# Sequence Variation at the Interface of a Helical Minibinder and a NUDIX Domain Protein

The surface covered by the binder is a mixed patch, built mainly from strand residues, with a helix and some loop residues at its edges. It is rich in histidine, and it also offers exposed hydrophobic side chains and a few charged ones. It belongs to a NUDIX domain-containing protein from the Patescibacteria group, and the sequence shown may be a single domain of it. NUDIX proteins are best known as hydrolases of nucleoside diphosphate derivatives.

Target sequence: MKKCSAVMVFNSSGELAFQMRSATDDRYPSRWDFAAGGHMDEGETTEEGAEREMKEELGIESPLEFVMHHHHPGGSDPDDEPDDLAIFKTIYDGPFNPDPKEVAEVRFFSIDEIKEMMRTNPKAFHPEVVYFFKYHGTKF

Starting binder sequence: MMTADEFQNKIFDILKEKGLEDLYKAVSYFYYKNEKIVKKLTKEEWIKMLKENFKEEEELQKIV

This is the structural model for those sequences.
Amino acid sequence: MKKCSAVMVFNSSGELAFQMRSATDDRYPSRWDFAAGGHMDEGETTEEGAEREMKEELGIESPLEFVMHHHHPGGSDPDDEPDDLAIFKTIYDGPFNPDPKEVAEVRFFSIDEIKEMMRTNPKAFHPEVVYFFKYHGTKF
Amino acid sequence: MMTADEFQNKIFDILKEKGLEDLYKAVSYFYYKNEKIVKKLTKEEWIKMLKENFKEEEELQKIV
């Protein structure tokens, strides 16, 4: 079981940002994913990893608040691996400065848009995001 | 032999299945605050910490 962090970025209107994964990504290309996230580096706390990934992927620094731990069981398809997520949040209205080679786009969605997209086209998202919102989405 | 971290993931799965969201969040925060320590604990030591810090949470006491 690998340990990861993820960052939920809300704007002041309560919309949630997602990143569009690169079209050249080996795994789940061109799907919406948490705004930032990834594996811990050697010796990092989950918060340190979240801060690093937010800076690397979004080009921002913003105060983080711990939200919850989420265990993703995987298994929706052969590439959907189990994951152990520490979820953090921040409020930040933009702008973002992502590396376009790694992140195709960052976009805010309203919570109602996210719920409708999950209902009508869950494959637009990384399966880990879909699973997270299935069990915890009513709290946002 | 199951590690403390692995056991904690089983607790999360059970709390999720039971729909115990407030308890889930409280246990999640406690685990996060102790993330460096948990890596050094046996499962039994972690259970002891959970029992002590969640004494009034009957559903958690049943699980651990």
């Amino acid at each position: 079981m690998k340990k990861c962090s993820a960052v939920m970025v809300f704007n002041s209107s309560g919309e949630l940002a997602f990143q569009m994964r690169s079209a050249t990504d080996d795994r789940y290309p061109s799907r919406w994913d948490f705004a930032a996230g990834g594996h811990m580096d050697e010796g990092e706390t989950t918060e340190e990893g979240a801060e690093r990934e937010m800076k690397e992927e979004l080009g921002i620094e913003s105060p983080l608040e711990f939200v919850m731990h989420h265990h993703h069981p995987g298994g929706s398809d052969p590439d959907d691996e189990p994951d152990d997520l520490a979820i953090f949040k921040t409020i930040y209205d933009g702008p973002f400065n992502p590396d376009p080679k790694e992140v195709a786009e960052v976009r805010f969605f309203s919570i109602d848009e996210i719920k409708e997209m999950m209902r009508t086209n869950p494959k637009a998202f990384h399966p880990e995001v879909v699973y997270f919102f299935k069990y915890h989405g009513t709290k946002f | 032999m199951m590690t403390a971290d692995e056991f904690q993931n089983k607790i999360f799965d059970i709390l999720k299945e039971k729909g115990l969201e407030d308890l889930y969040k409280a246990v999640s925060y406690f685990y996060y605050k102790n993330e460096k320590i948990v890596k050094k604990l046996t499962k039994e030591e972690w259970i002891k910490m959970l029992k002590e810090n969640f004494k009034e949470e009957e559903e958690l006491q049943k699980i651990v």

The binder is a 64-residue helical minibinder that meets the target through its first two helices. In helix 1, Asn9, Phe12, Asp13 and Lys16 gather around the target's His69, His71 and Tyr135. In helix 2, Tyr24, Ser28, Tyr29, Tyr31, Tyr32 and Glu35 run across target residues that include Phe66, Met68, His69, Lys3, Glu47 and Thr46.

All structures, and the effects of all sequence changes, are inferred by computer prediction; none is measured. Each variant is built from the incumbent, the best design so far, and replaces it only if its predicted binding is better.

## 1. Variant Y29R

The mutation Y29R replaces a helix 2 tyrosine whose ring packs against the target's Phe66. The variant's predicted binding to the target falls far below that of the incumbent, which is retained. The model finds no reliable placement for the new side chain, so there are no new contacts to describe. A likely reason is that a charged arginine is a poor substitute for an aromatic ring beside a phenylalanine.

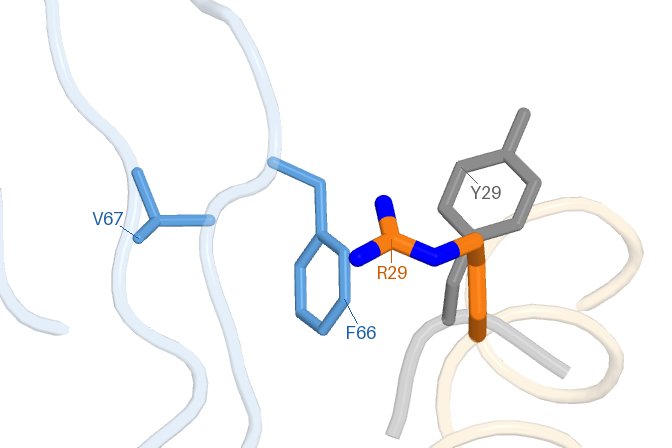
Close-up of Y29R, with the old side chain in gray, the new one in orange, and the target's Phe66 and Val67 in blue. Only one of the repeated predictions is pictured each time, with dashes for its possible hydrogen bonds; the description keeps to bonds found in a majority of the models.

## 2. Variant Y24I

Tyr24, also in helix 2, hydrogen-bonds to the backbone of the target's His69 and packs against His136. Y24I puts a branched aliphatic side chain in its place. Predicted binding verdict for Y24I in the binder: much worsened, and the starting design remains the incumbent. No dependable pose emerges. Isoleucine is hydrophobic, but its side chain cannot form hydrogen bonds and has no ring, which probably accounts for the loss.

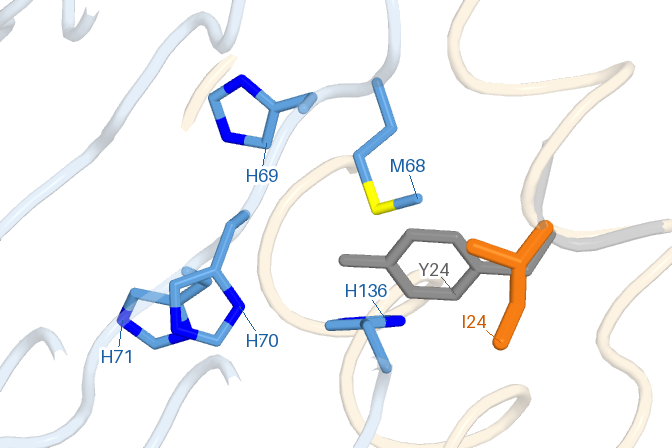
Close-up of Y24I, laid onto the earlier design's pose, with the target's Met68, His69, His70, His71 and His136.

## 3. Variant N9E

Asn9 lies in helix 1, where it hydrogen-bonds to the target's His69 and packs against His71. N9E introduces a longer, acidic side chain. The call for N9E is a prediction of binding sharply down, and the incumbent does not change. The modelled interface is too uncertain for contacts to be assigned. The simplest inference is that this position does not tolerate a negative charge in place of a neutral group.

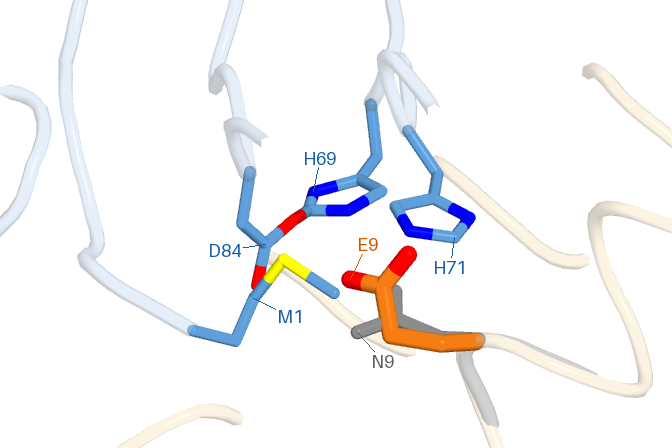
Close-up of N9E, laid onto the earlier design's pose, with the target's Met1, His69, His71 and Asp84.

## 4. Variant A4F

Ala4 sits near the start of helix 1 and has no lasting contact with the target. A4F exchanges this small residue for a large aromatic one. The variant is predicted to bind less well than the incumbent, a plain loss though not among the largest, and it is set aside. Phe4 makes no lasting contact with the target either, so the contacts do not explain the result.

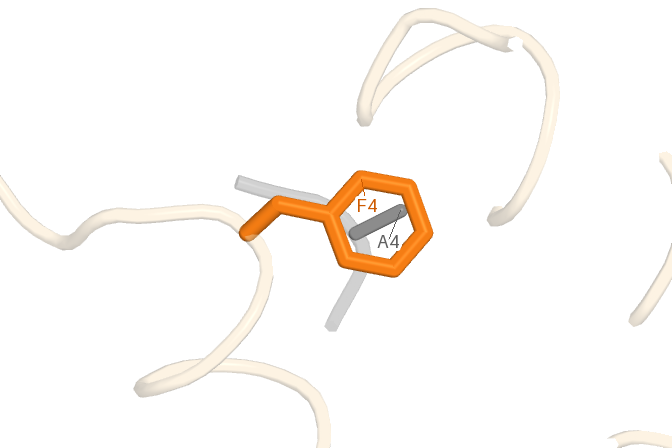
Close-up of A4F, where no target residue is close enough to be drawn.

## 5. Variant K16I, Y29E

Two mutations are made together. Lys16, in helix 1, hydrogen-bonds to the backbone of the target's His71 and packs against Tyr135; K16I makes it aliphatic. Y29E places an acid where Tyr29 packs against the target's Phe66. Predicted binding verdict for the pair: greatly worsened, with the incumbent kept. Neither new side chain is placed with confidence. Both changes remove chemistry used by the starting interface, the positive charge at 16 and the ring at 29, but the pair cannot show how the loss divides between them.

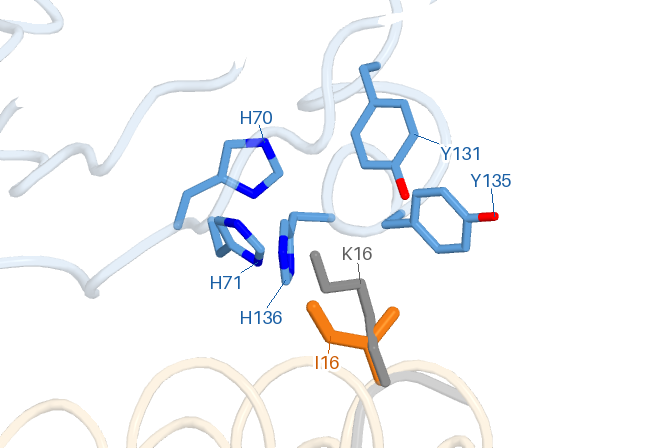
Close-up of K16I, laid onto the earlier design's pose, with the target's His70, His71, Tyr131, Tyr135 and His136.

## 6. Variant S28D

Ser28 is a small helix 2 residue that packs against the target's Met68 and hydrogen-bonds to the backbone of His69. S28D adds a negative charge with only a modest increase in size. For S28D, binding is predicted to be far down, and the incumbent stands. The model offers no trustworthy arrangement of Asp28. A charged group next to a hydrophobic methionine is a plausible cause.

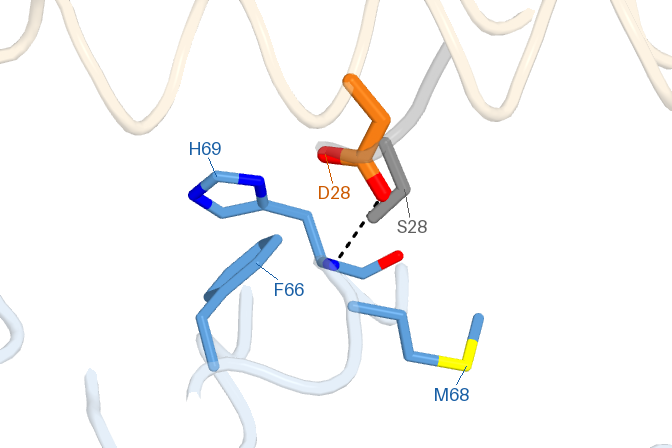
Close-up of S28D, with the target's Phe66, Met68 and His69.

## 7. Variant N9L, L60I

This variant returns to position 9, where Asn9 still hydrogen-bonds to the target's His69 and packs against His71. N9L makes the residue hydrophobic, while L60I alters a helix 4 residue that does not touch the target. The variant is predicted to outperform the incumbent and takes its place, so both mutations are carried forward. Leu9 now packs against the target's Met1, His71 and Asp84, whereas Ile60 remains without contact. The wider hydrophobic packing of Leu9 is the likelier source of the gain, although the two mutations are not separated.

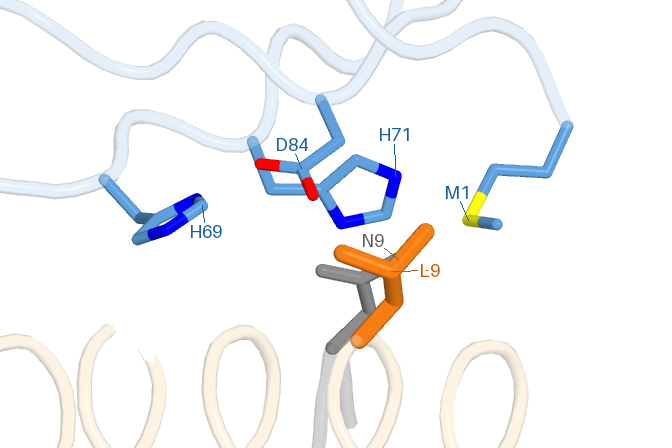
Close-up of N9L, with the target's Met1, His69, His71 and Asp84.

## 8. Variant S28Q, Y32L

Both mutations fall in helix 2. S28Q lengthens the serine that packs against the target's Met68 and hydrogen-bonds to the backbone of His69. Y32L replaces a tyrosine that hydrogen-bonds to the target's Glu47 and packs against Phe66 and Phe88. Predicted binding verdict for this pair: heavily worsened, leaving the incumbent in place. Neither residue settles into a reliable pose. Leucine cannot supply the tyrosine's hydrogen bond, and glutamine is bulkier than serine; either change, or both, may be responsible.

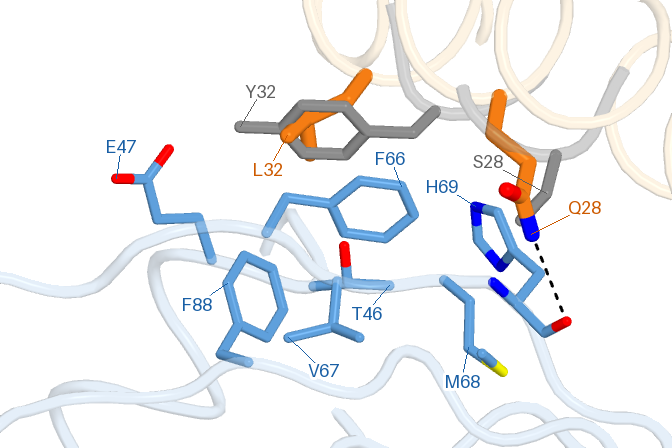
Close-up of Y32L and S28Q, with the target's Thr46, Glu47, Phe66, Val67, Met68, His69 and Phe88.

## 9. Variant Y31E

Tyr31, in helix 2, hydrogen-bonds to the target's Lys3 and packs against His69. Y31E trades the ring for an acid, which could in principle attract the lysine. The prediction for Y31E is binding strongly down, and the incumbent holds. No confident placement of Glu31 is obtained. Any attraction to Lys3 evidently does not compensate in the model, perhaps because the aromatic packing is lost.

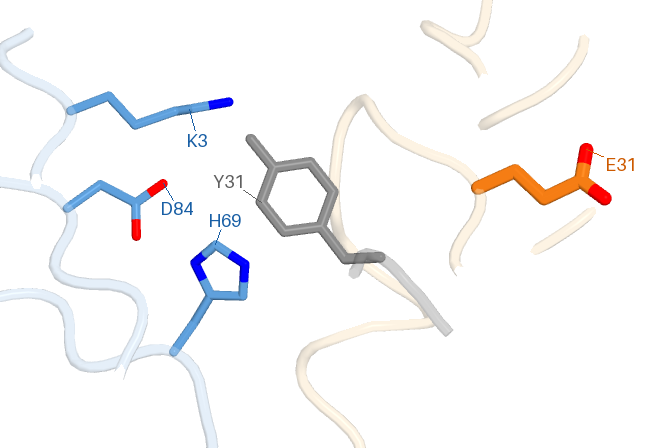
Close-up of Y31E, laid onto the earlier design's pose, with the target's Lys3, His69 and Asp84.

## 10. Variant K16E

In the incumbent, the Lys16 side chain hydrogen-bonds to the backbone of the target's His71 and packs against Tyr135, and its own backbone also hydrogen-bonds to Tyr135. K16E reverses the charge. The variant's computed binding is far weaker than the incumbent's, and the mutation is dropped. The binder shifts on the target, and Glu16 keeps only marginal contact with His71. The binder's Tyr32 gains contacts with Thr46 and His69, but Leu9 and Asp13 lose theirs with His71, and Tyr24 no longer packs against His136. The position appears unsuited to a negative charge.

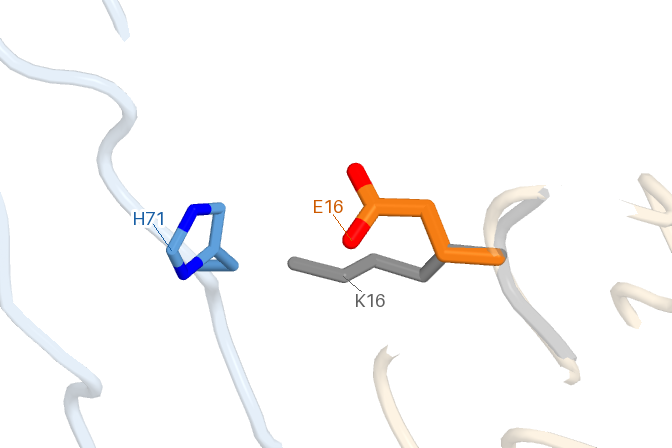
Close-up of K16E, with the old binder laid onto the new pose, and the target's His71.

## 11. Variant K16I

K16I is now made alone, replacing the same lysine and its contacts with the target's His71 and Tyr135. Predicted binding verdict for K16I in the binder: much worsened, with no change of incumbent. Ile16 has no confident pose. Losing both the charge and the side chain's hydrogen bond is the probable cause. Isoleucine at 16 is thus sufficient for a large predicted loss in this background, though what Y29E contributed to the earlier pair stays unresolved.

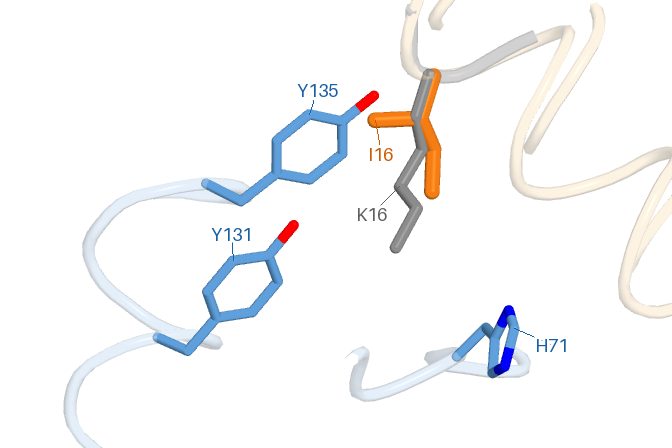
Close-up of K16I, laid onto the earlier design's pose, with the target's His71, Tyr131 and Tyr135.

## 12. Variant K16R

K16R replaces the same lysine with another positively charged residue, one with a larger head group. The call for K16R is that binding is predicted to be up, and the variant becomes the incumbent. Arg16 retains the side-chain hydrogen bond to the backbone of the target's His71 and the packing against Tyr135, while the binder's backbone hydrogen bond to Tyr135 is no longer seen. Preserved charge and hydrogen-bonding ability fit the result, but the listed contacts do not show why arginine surpasses lysine.

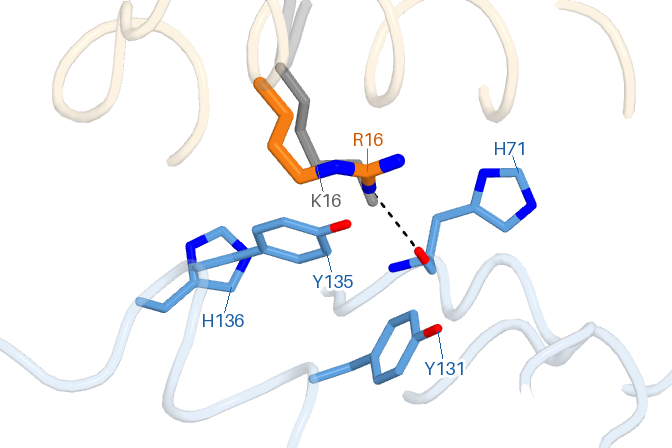
Close-up of K16R, with the target's His71, Tyr131, Tyr135 and His136.

## 13. Variant D5V

Asp5, in helix 1, forms a salt bridge with the target's Lys3. D5V removes the charge and leaves a small hydrophobic side chain. The variant is predicted to outperform the incumbent and succeeds it. Val5 only grazes the target's Asp84. Elsewhere, the binder's Tyr31 exchanges its hydrogen bond to Lys3 for one to Asp84, Glu21 gains packing against His136, and Lys36 loses packing against Thr45. Removing an acid from the neighbourhood of Asp84 may ease charge repulsion, and in the model this outweighs the lost salt bridge.

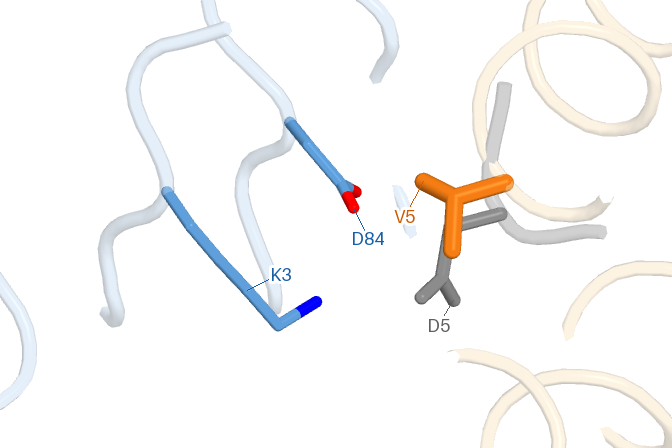
Close-up of D5V, with the target's Lys3 and Asp84.

## 14. Variant L9A, E35L

Leu9 packs against the target's Met1, His71 and Asp84, and its backbone hydrogen-bonds to His71; L9A cuts the side chain back. Glu35, in helix 2, packs against the target's Thr45 and Thr46 and hydrogen-bonds to both the backbone and the side chain of Thr46; E35L removes that polarity. Predicted binding verdict for the pair: severely worsened, so the incumbent remains. Neither residue is confidently placed. Lost hydrophobic bulk at 9 and lost hydrogen bonding at 35 are both credible causes, and the pair does not distinguish them.

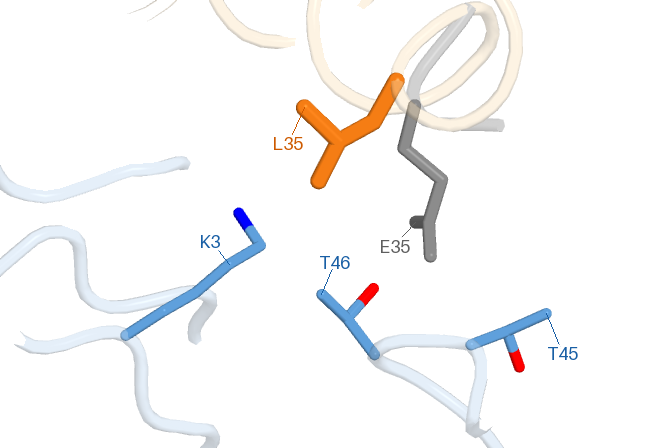
Close-up of E35L, laid onto the earlier design's pose, with the target's Lys3, Thr45 and Thr46.

## 15. Variant R16M

Arg16 hydrogen-bonds to the backbone of the target's His71 and packs against Tyr135. R16M substitutes a long, uncharged side chain. For R16M, binding is predicted to be down, plainly but less drastically than in the most damaging variants, and the incumbent is kept. Met16 still packs against Tyr135 but loses the hydrogen bond to His71. The binder's Phe12 also loses packing against His71, and Glu21 loses its contacts with His136. Packing alone, it seems, does not replace arginine's polar and charged character.

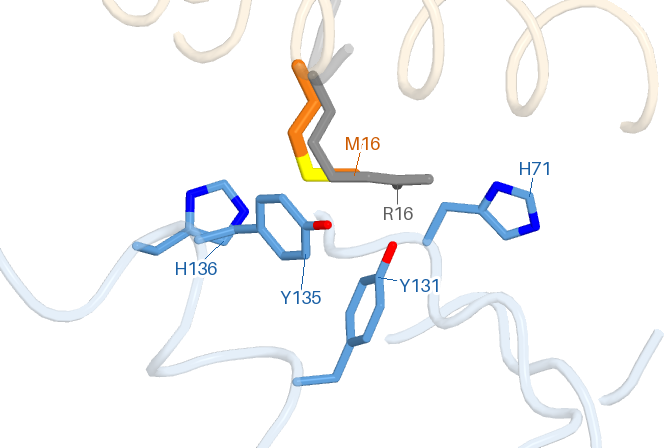
Close-up of R16M, with the target's His71, Tyr131, Tyr135 and His136.

## 16. Variant L9M

L9M exchanges one hydrophobic side chain for another at the position that packs against the target's Met1, His71 and Asp84. The variant's predicted binding parallels that of the incumbent, which therefore stays. Met9 keeps all three packing contacts, consistent with the similar size and polarity of the two residues. The backbone hydrogen bond from position 9 to His71 disappears, as do Glu21's packing against His136 and two of Tyr24's contacts, with Met68 and with the backbone of His71. These losses have no clear effect on the prediction.

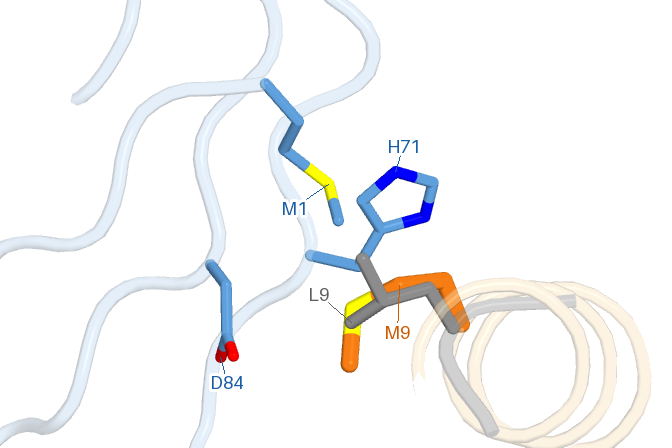
Close-up of L9M, with the target's Met1, His71 and Asp84.

## 17. The Final Design and What the Target Favors

The overall best is the D5V variant, which carries D5V, N9L, K16R and L60I relative to the starting design. Its predicted binding is far better than the start's.

Final binder sequence: MMTAVEFQLKIFDILREKGLEDLYKAVSYFYYKNEKIVKKLTKEEWIKMLKENFKEEEEIQKIV

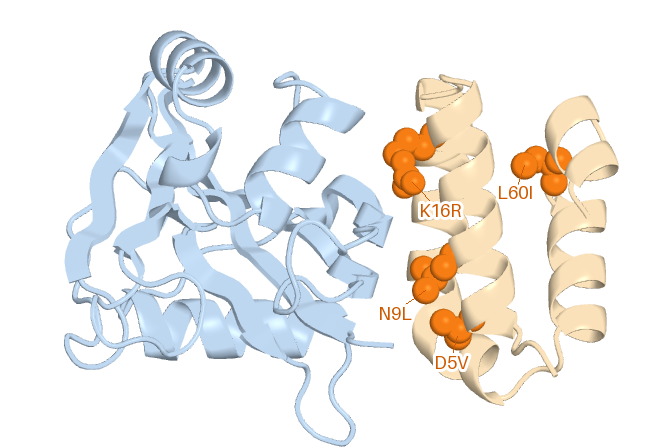
The whole final complex, with the target in pale blue, the binder in pale orange, and the side chains that differ from the start as orange spheres.

The predictions favor a binder that meets this histidine-rich surface with hydrophobic, aromatic and positively charged groups, each in its own place. At position 9, beside the target's Met1, His71 and Asp84, they favor a medium-sized hydrophobic residue: leucine and methionine are nearly equivalent, and glutamate is strongly disfavored. Alanine was tried there only alongside E35L, so its own effect is uncertain.

Position 16, facing His71 and Tyr135, calls for a positive charge. Arginine is preferred to lysine, methionine is worse than arginine, and isoleucine and glutamate are far worse than lysine. At position 5, valine is favored over aspartate, even at the cost of a salt bridge to Lys3.

In helix 2, the tyrosines at 24, 29 and 31 look hard to replace: isoleucine at 24, arginine at 29 and glutamate at 31 each bring a large predicted loss. Tyr32 and Glu35 make extensive contacts, with Glu47, Phe66 and Phe88 and with Thr45 and Thr46 respectively, but were changed only in pairs, so keeping them is prudent rather than proven. Position 28, against Met68 and His69, favors a small, neutral serine over aspartate; glutamine is unresolved.

The main things to avoid are acids at 9, 16, 28 and 31, and the loss of hydrogen-bonding side chains where the target's backbone is within reach. Contacts are not the whole account, however: phenylalanine at 4 is disfavored without touching the target, and the contribution of L60I remains unknown.